# Antibody mutations against a Ruminococcus sporulation protein

The target is a sporulation protein from Ruminococcus sp., or possibly one domain of it: MIAVNQKPIFADRIELSGNTDIYFDRCRRLLECTDMLMLLEAGGHRIAVWGHSLSASDYSSSGLHISGEIRAIEFDGGL

The starting antibody Fv, numbered sequentially along each chain, is: VH: EVQLEESGGGLVTPGGSLRLSCAASGYDFELYTTSWVRQTPEKRLEWVAFIWSFNNFTSYPDTVKGRFTISRDDAKNTLYLQMSSLQSEDTAMYYCTRFGVVTSGYWGRGTTLTVSS VL: QAVVTQESALTTSPGETVTLTCRSSTGAATTGHITNWVQEKPDHLFTGLIGATSLRFAGVPVRFSGSLIGGKAALTITGAQTEDEAIYFCALWNEDDFVFGGGTKLTVL

All structures and effects described here are a structural model's predictions, plausible but untested by experiment.

## Heavy-chain F99L + light-chain N94W

Heavy-chain Phe99 rests against target Trp50, while light-chain Asn94 grazes target Met36. The variant is expected to bind about as well as the starting design, which remains the incumbent. Neither new side chain keeps a consistent hold on the target, suggesting that the Phe99 contact is dispensable here.

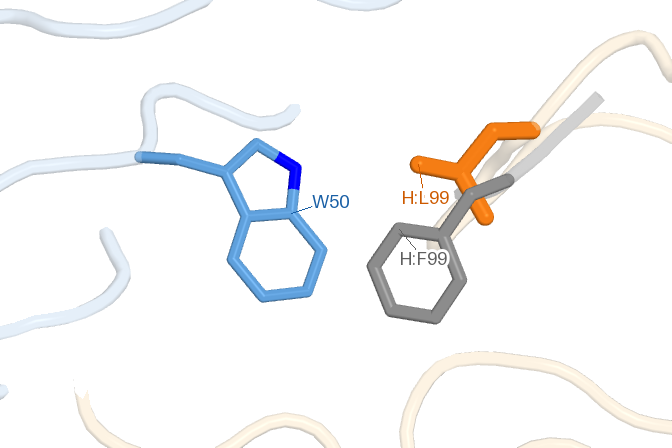
Heavy-chain F99L near target Trp50, with the old side chain gray, the new one orange and target residues blue. The close-ups each come from a single predicted structure, whose polar contacts are dashed; a bond that most other predictions lack is treated as absent in the text.

## Light-chain W93I + E95I

Light-chain Trp93 lies against target Trp50, and Glu95 only brushes target Met36 and His52. This variant is a better predicted binder and becomes the incumbent. Ile93 hardly reaches Trp50, but Ile95 settles against target Gly51, His52 and Arg71. A nonpolar side chain is easier to bury than a carboxylate, which may explain the gain, although the mutations are not tested separately.

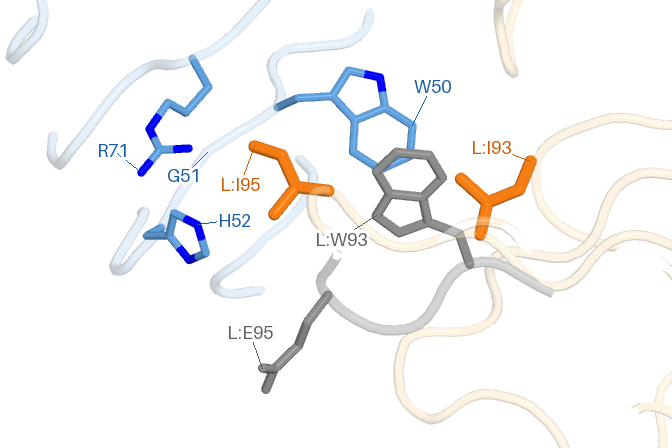
Light-chain W93I + E95I by target Trp50, Gly51, His52 and Arg71, with the old binder laid onto the new pose.

## Heavy-chain F54L

Heavy-chain Phe54, in CDR-H2, contacts target Leu16, Asn19, Ile70, Arg71 and Ala72. With leucine, the design is expected to be a stronger binder, and the mutation is carried forward. Leu54 keeps these neighbors except Ala72 and forms a backbone-to-backbone hydrogen bond with Arg71. Hydrogen bonds also appear from heavy-chain Thr103 to target Glu74 and from light-chain Asp96 to target His52. The smaller hydrophobic side chain may let the antibody seat more comfortably.

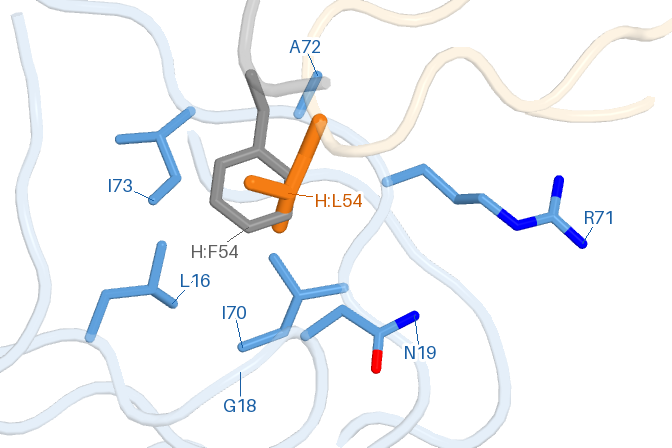
Heavy-chain F54L among target Leu16, Asn19, Ile70, Arg71 and Ala72.

## Heavy-chain L54F + light-chain I95E

Heavy-chain Leu54 occupies the site by target Leu16 and Ile70, and light-chain Ile95 now spans target Met36, Trp50, Gly51, His52 and Arg71. Reverting both makes binding far less likely, by the model, so the incumbent stays. Phe54 retains the backbone hydrogen bond and touches additional residues, whereas Glu95 merely skims Met36 and His52. Lost packing at light-chain position 95 probably contributes.

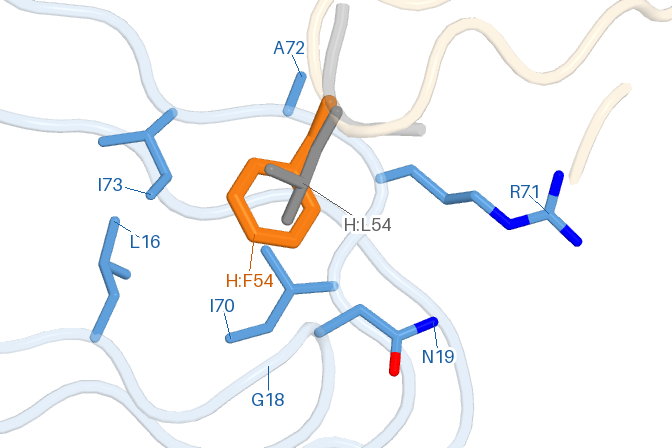
Heavy-chain L54F by target Leu16, Asn19, Ile70, Arg71 and Ile73.

## Heavy-chain V102R

Heavy-chain Val102, in CDR-H3, sits against target Arg46, Ala48 and Glu74, with a backbone hydrogen bond to Glu74. The arginine variant is a much poorer predicted binder and is dropped. The model cannot place it reliably, so its contacts are unknown. A long cation may be too bulky here, or be repelled by Arg46 despite the nearby acid.

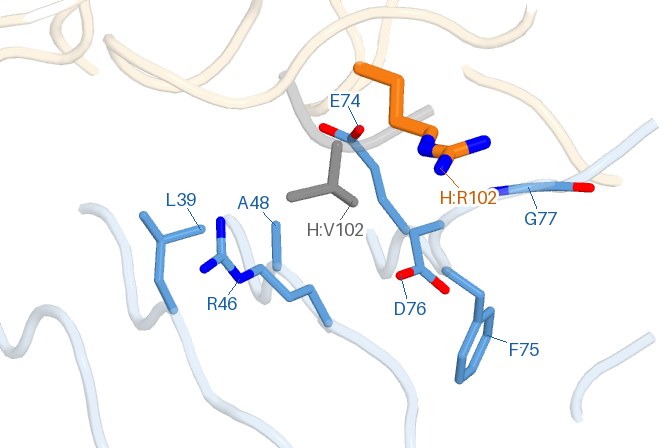
Heavy-chain V102R near target Arg46, Ala48, Glu74 and Asp76, with the variant laid onto the earlier design's pose.

## Heavy-chain W52F

Heavy-chain Trp52 bridges target Trp50, Arg71 and Ala72. Phenylalanine is expected to give a weaker binder, and tryptophan is retained. Phe52 reaches only Ala72, while heavy-chain Leu54 loses target Ile70 and its backbone hydrogen bond. The larger indole ring apparently both covers the target and steadies its own loop.

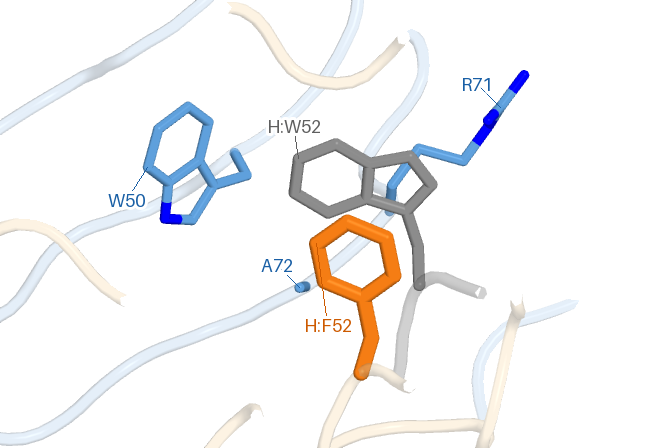
Heavy-chain W52F beside target Trp50, Arg71 and Ala72.

## Heavy-chain L31R + F99L

Heavy-chain Leu31 has no lasting target contact, and Phe99 touches target Trp50. By the model, this variant is less likely to bind, and it is set aside. Arg31 just brushes target Ile73 and Phe75, and Leu99 loses Trp50. Because F99L was tolerated in an earlier pairing, suspicion falls on placing a charge beside hydrophobic residues, though neither mutation is isolated.

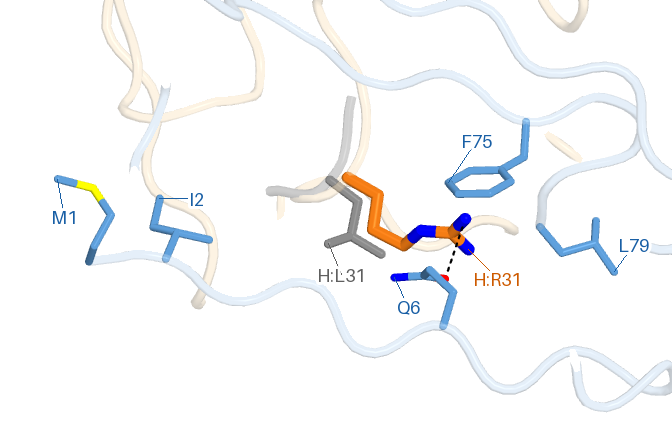
Heavy-chain L31R near target Met1, Ile2, Phe75 and Leu79.

## Heavy-chain F57L + light-chain I93F

Heavy-chain Phe57 leans on target Arg71, and light-chain Ile93 now meets target Trp50. Predicted binding is essentially unchanged, as is the incumbent. Leu57 makes only glancing contact. Phe93 adds target Met36, but light-chain Ile95 loses Trp50, Gly51 and Arg71, so gains and losses may cancel.

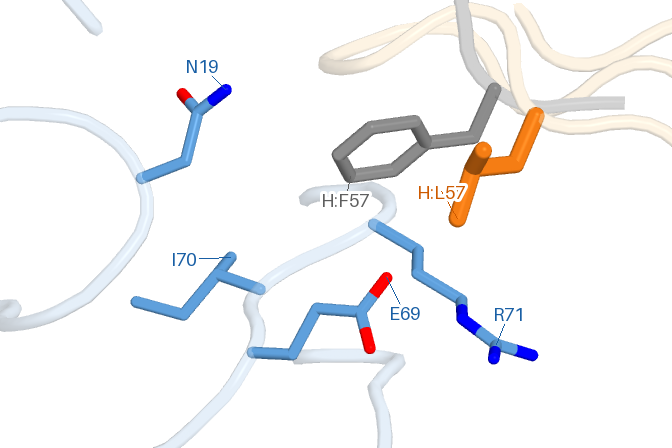
Heavy-chain F57L near target Glu69 and Arg71.

## Heavy-chain L54F + light-chain T31A

Heavy-chain Leu54 touches target Leu16, Asn19, Ile70 and Arg71, whereas light-chain Thr31 has no regular partner. The result is a poorer predicted binder, and neither mutation is kept. Phe54 contacts only Leu16 and Ile73 of the target, heavy-chain Trp52 loses Arg71, and Ala31 remains unengaged. A displaced CDR-H2 is a plausible cause.

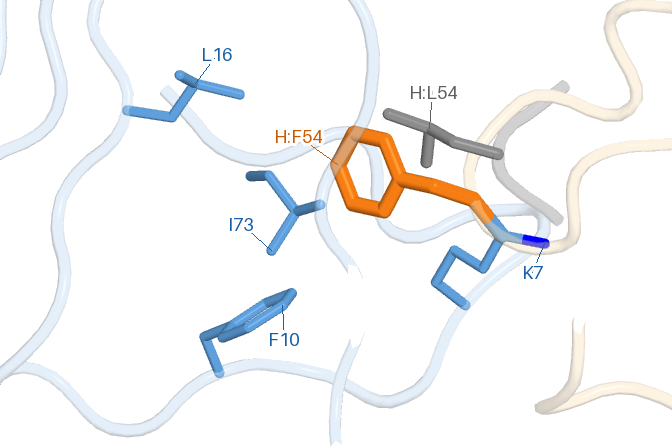
Heavy-chain L54F by target Lys7, Phe10, Leu16 and Ile73, with the old binder laid onto the new pose.

## Heavy-chain F57Y + G100S

Heavy-chain Phe57 contacts target Arg71, and Gly100 lightly touches target Glu74. Adding a hydroxyl at each position makes the design more likely to bind, by the model, and it takes over as incumbent. Tyr57 extends to target His52, and Ser100 hydrogen-bonds to Glu74, while the backbone bonds from heavy-chain Val102 and Thr103 to Glu74 disappear. Both new side chains seem suited to their polar neighbors, and either could account for the gain.

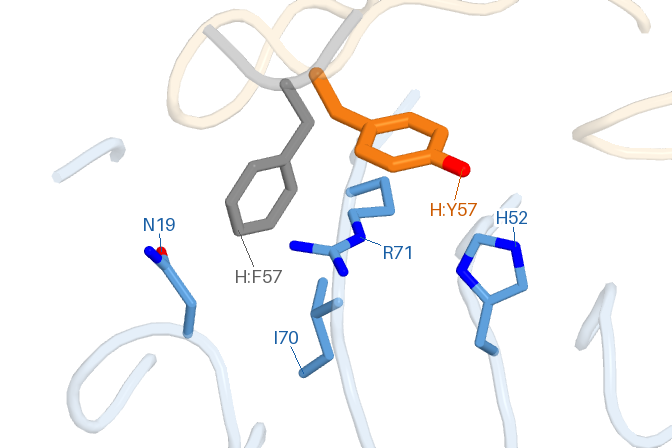
Heavy-chain F57Y beside target His52 and Arg71.

## Heavy-chain N55D + light-chain L55I

Heavy-chain Asn55 rests on target Asn19, and light-chain Leu55 on target Leu39 and Arg46. This pair is expected to yield a stronger binder, and both mutations are adopted. Asp55 hydrogen-bonds to Asn19 and forms a salt bridge with target Arg71, while Ile55 keeps only Arg46. Charge complementarity is the likelier explanation, though the pairing leaves that unproven.

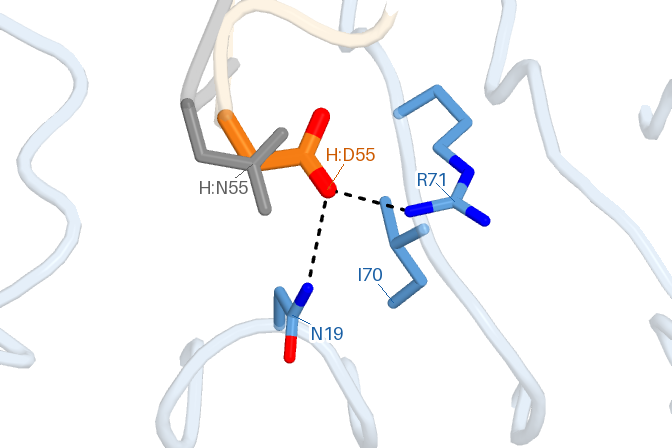
Heavy-chain N55D beside target Asn19, Ile70 and Arg71.

## Heavy-chain S104R + light-chain N94T

Heavy-chain Ser104 does not engage the target, while light-chain Asn94 adjoins target Met36. The variant is about equally likely to bind, by the model, and the incumbent stands. Arg104 finds no partner and Thr94 preserves the Met36 contact, leaving the interface much as before.

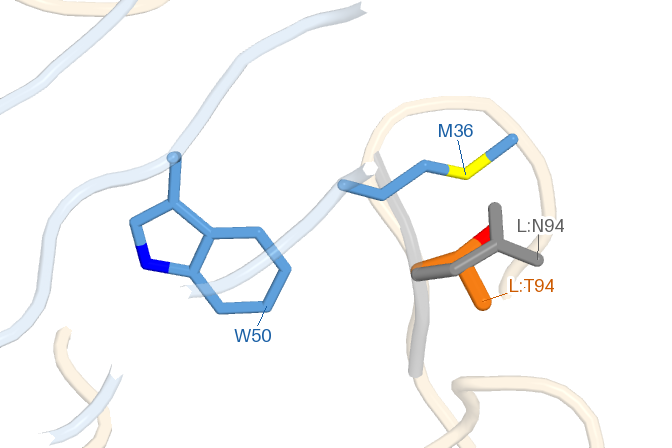
Light-chain N94T near target Met36 and Trp50.

## Heavy-chain L54F + S100G

Heavy-chain Leu54 lies between target Leu16 and Arg71, and Ser100 hydrogen-bonds to target Glu74. This double reversion is expected to be a weaker binder and is discarded. Gly100 loses the hydrogen bond. Phe54 keeps its backbone bond and adds target Ile2 and Ile73, but heavy-chain Trp52 loses target Ala72 and Asp55 loses its bond to target Asn19. The ring may gain contacts at its neighbors' expense, and the missing hydroxyl may also matter.

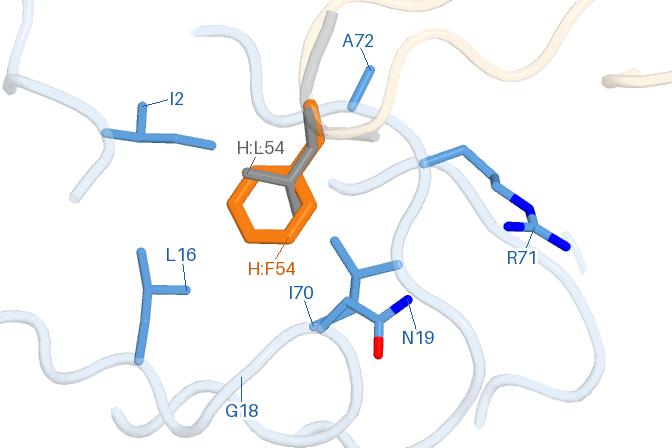
Heavy-chain L54F among target Ile2, Leu16, Asn19, Ile70 and Arg71.

## Light-chain S54N + N94T

Light-chain Ser54 makes no persistent target contact, and Asn94 touches target Met36. The variant is neither a better nor a poorer predicted binder, so it is not adopted. Asn54 stays unengaged and Thr94 again meets Met36, suggesting that either small polar residue serves at position 94.

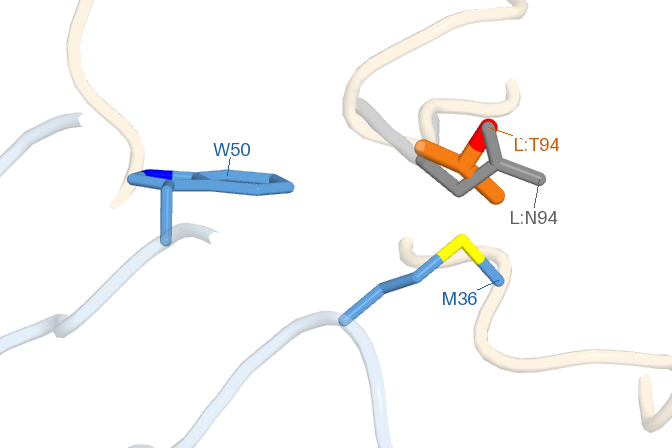
Light-chain N94T beside target Met36 and Trp50.

## Heavy-chain N56G

Heavy-chain Asn56 lies in CDR-H2 without a stable target partner. With glycine, expected binding stays about level, and the incumbent is kept. Gly56 also makes no contact, so this side chain appears to contribute little.

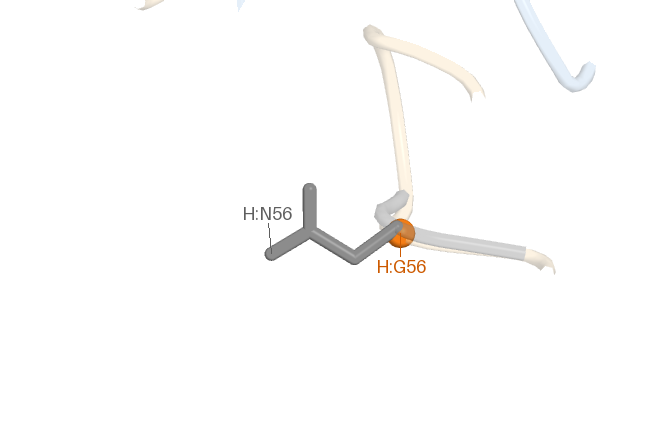
Heavy-chain N56G, with no target residue close enough to be drawn.

## Heavy-chain T33G + light-chain I95T

Heavy-chain Thr33 grazes target Ala72, and light-chain Ile95 covers target Met36, Trp50, Gly51, His52 and Arg71. The variant is expected to be a far weaker binder and is rejected. Thr95 hydrogen-bonds to the backbone of Met36 and Gly51 but gives up Trp50 and Arg71. Gly33 touches nothing, and heavy-chain Ser100 loses its bond to target Glu74. The new polar bonds probably cannot replace nonpolar packing, although glycine may also loosen the heavy-chain loops.

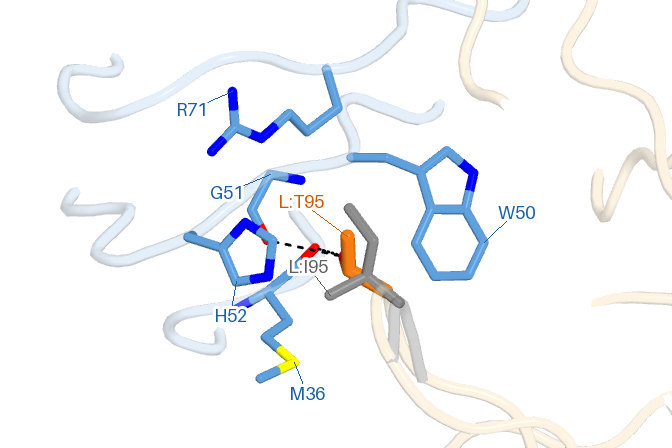
Light-chain I95T among target Met36, Trp50, Gly51, His52 and Arg71.

## The resulting design

The best design carries heavy-chain F54L + N55D + F57Y + G100S and light-chain L55I + W93I + E95I. It is a far better predicted binder than the start, with a confidently modelled interface.

Its sequence is: VH: EVQLEESGGGLVTPGGSLRLSCAASGYDFELYTTSWVRQTPEKRLEWVAFIWSLDNYTSYPDTVKGRFTISRDDAKNTLYLQMSSLQSEDTAMYYCTRFSVVTSGYWGRGTTLTVSS VL: QAVVTQESALTTSPGETVTLTCRSSTGAATTGHITNWVQEKPDHLFTGLIGATSIRFAGVPVRFSGSLIGGKAALTITGAQTEDEAIYFCALINIDDFVFGGGTKLTVL

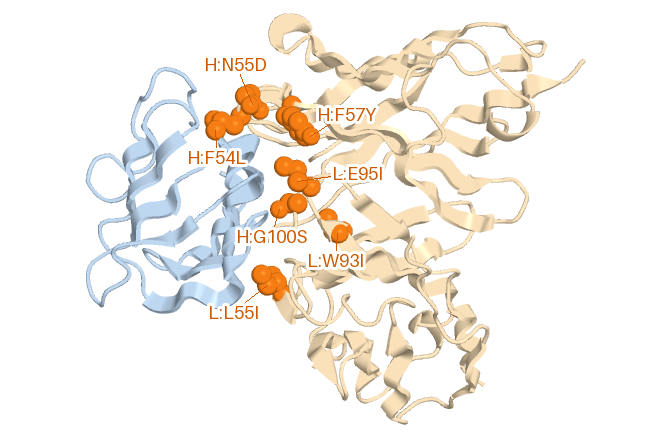
The final complex, with the target pale blue, the binder pale orange and side chains that differ from the start as orange spheres.

## What this target wants from a binder

The predictions favor nonpolar coverage of the target strands around Trp50 and Arg71. Heavy-chain position 52 does better with tryptophan than phenylalanine, and position 54 with leucine. Light-chain position 95 appears to need a hydrophobic residue such as isoleucine, reaching from target Met36 to Arg71.

Matched polar groups complete the interface, with support from paired mutations only: heavy-chain Asp55 for target Arg71 and Asn19, heavy-chain Tyr57 by target His52, and heavy-chain Ser100 for target Glu74. Heavy-chain positions 56 and 104 and light-chain positions 54 and 94 seem tolerant.

The model argues against phenylalanine at heavy-chain 54, arginine in place of the compact heavy-chain Val102, and glutamate or threonine at light-chain 95. Arginine at heavy-chain 31 is also suspect. Touching more target residues does not by itself make a better predicted binder.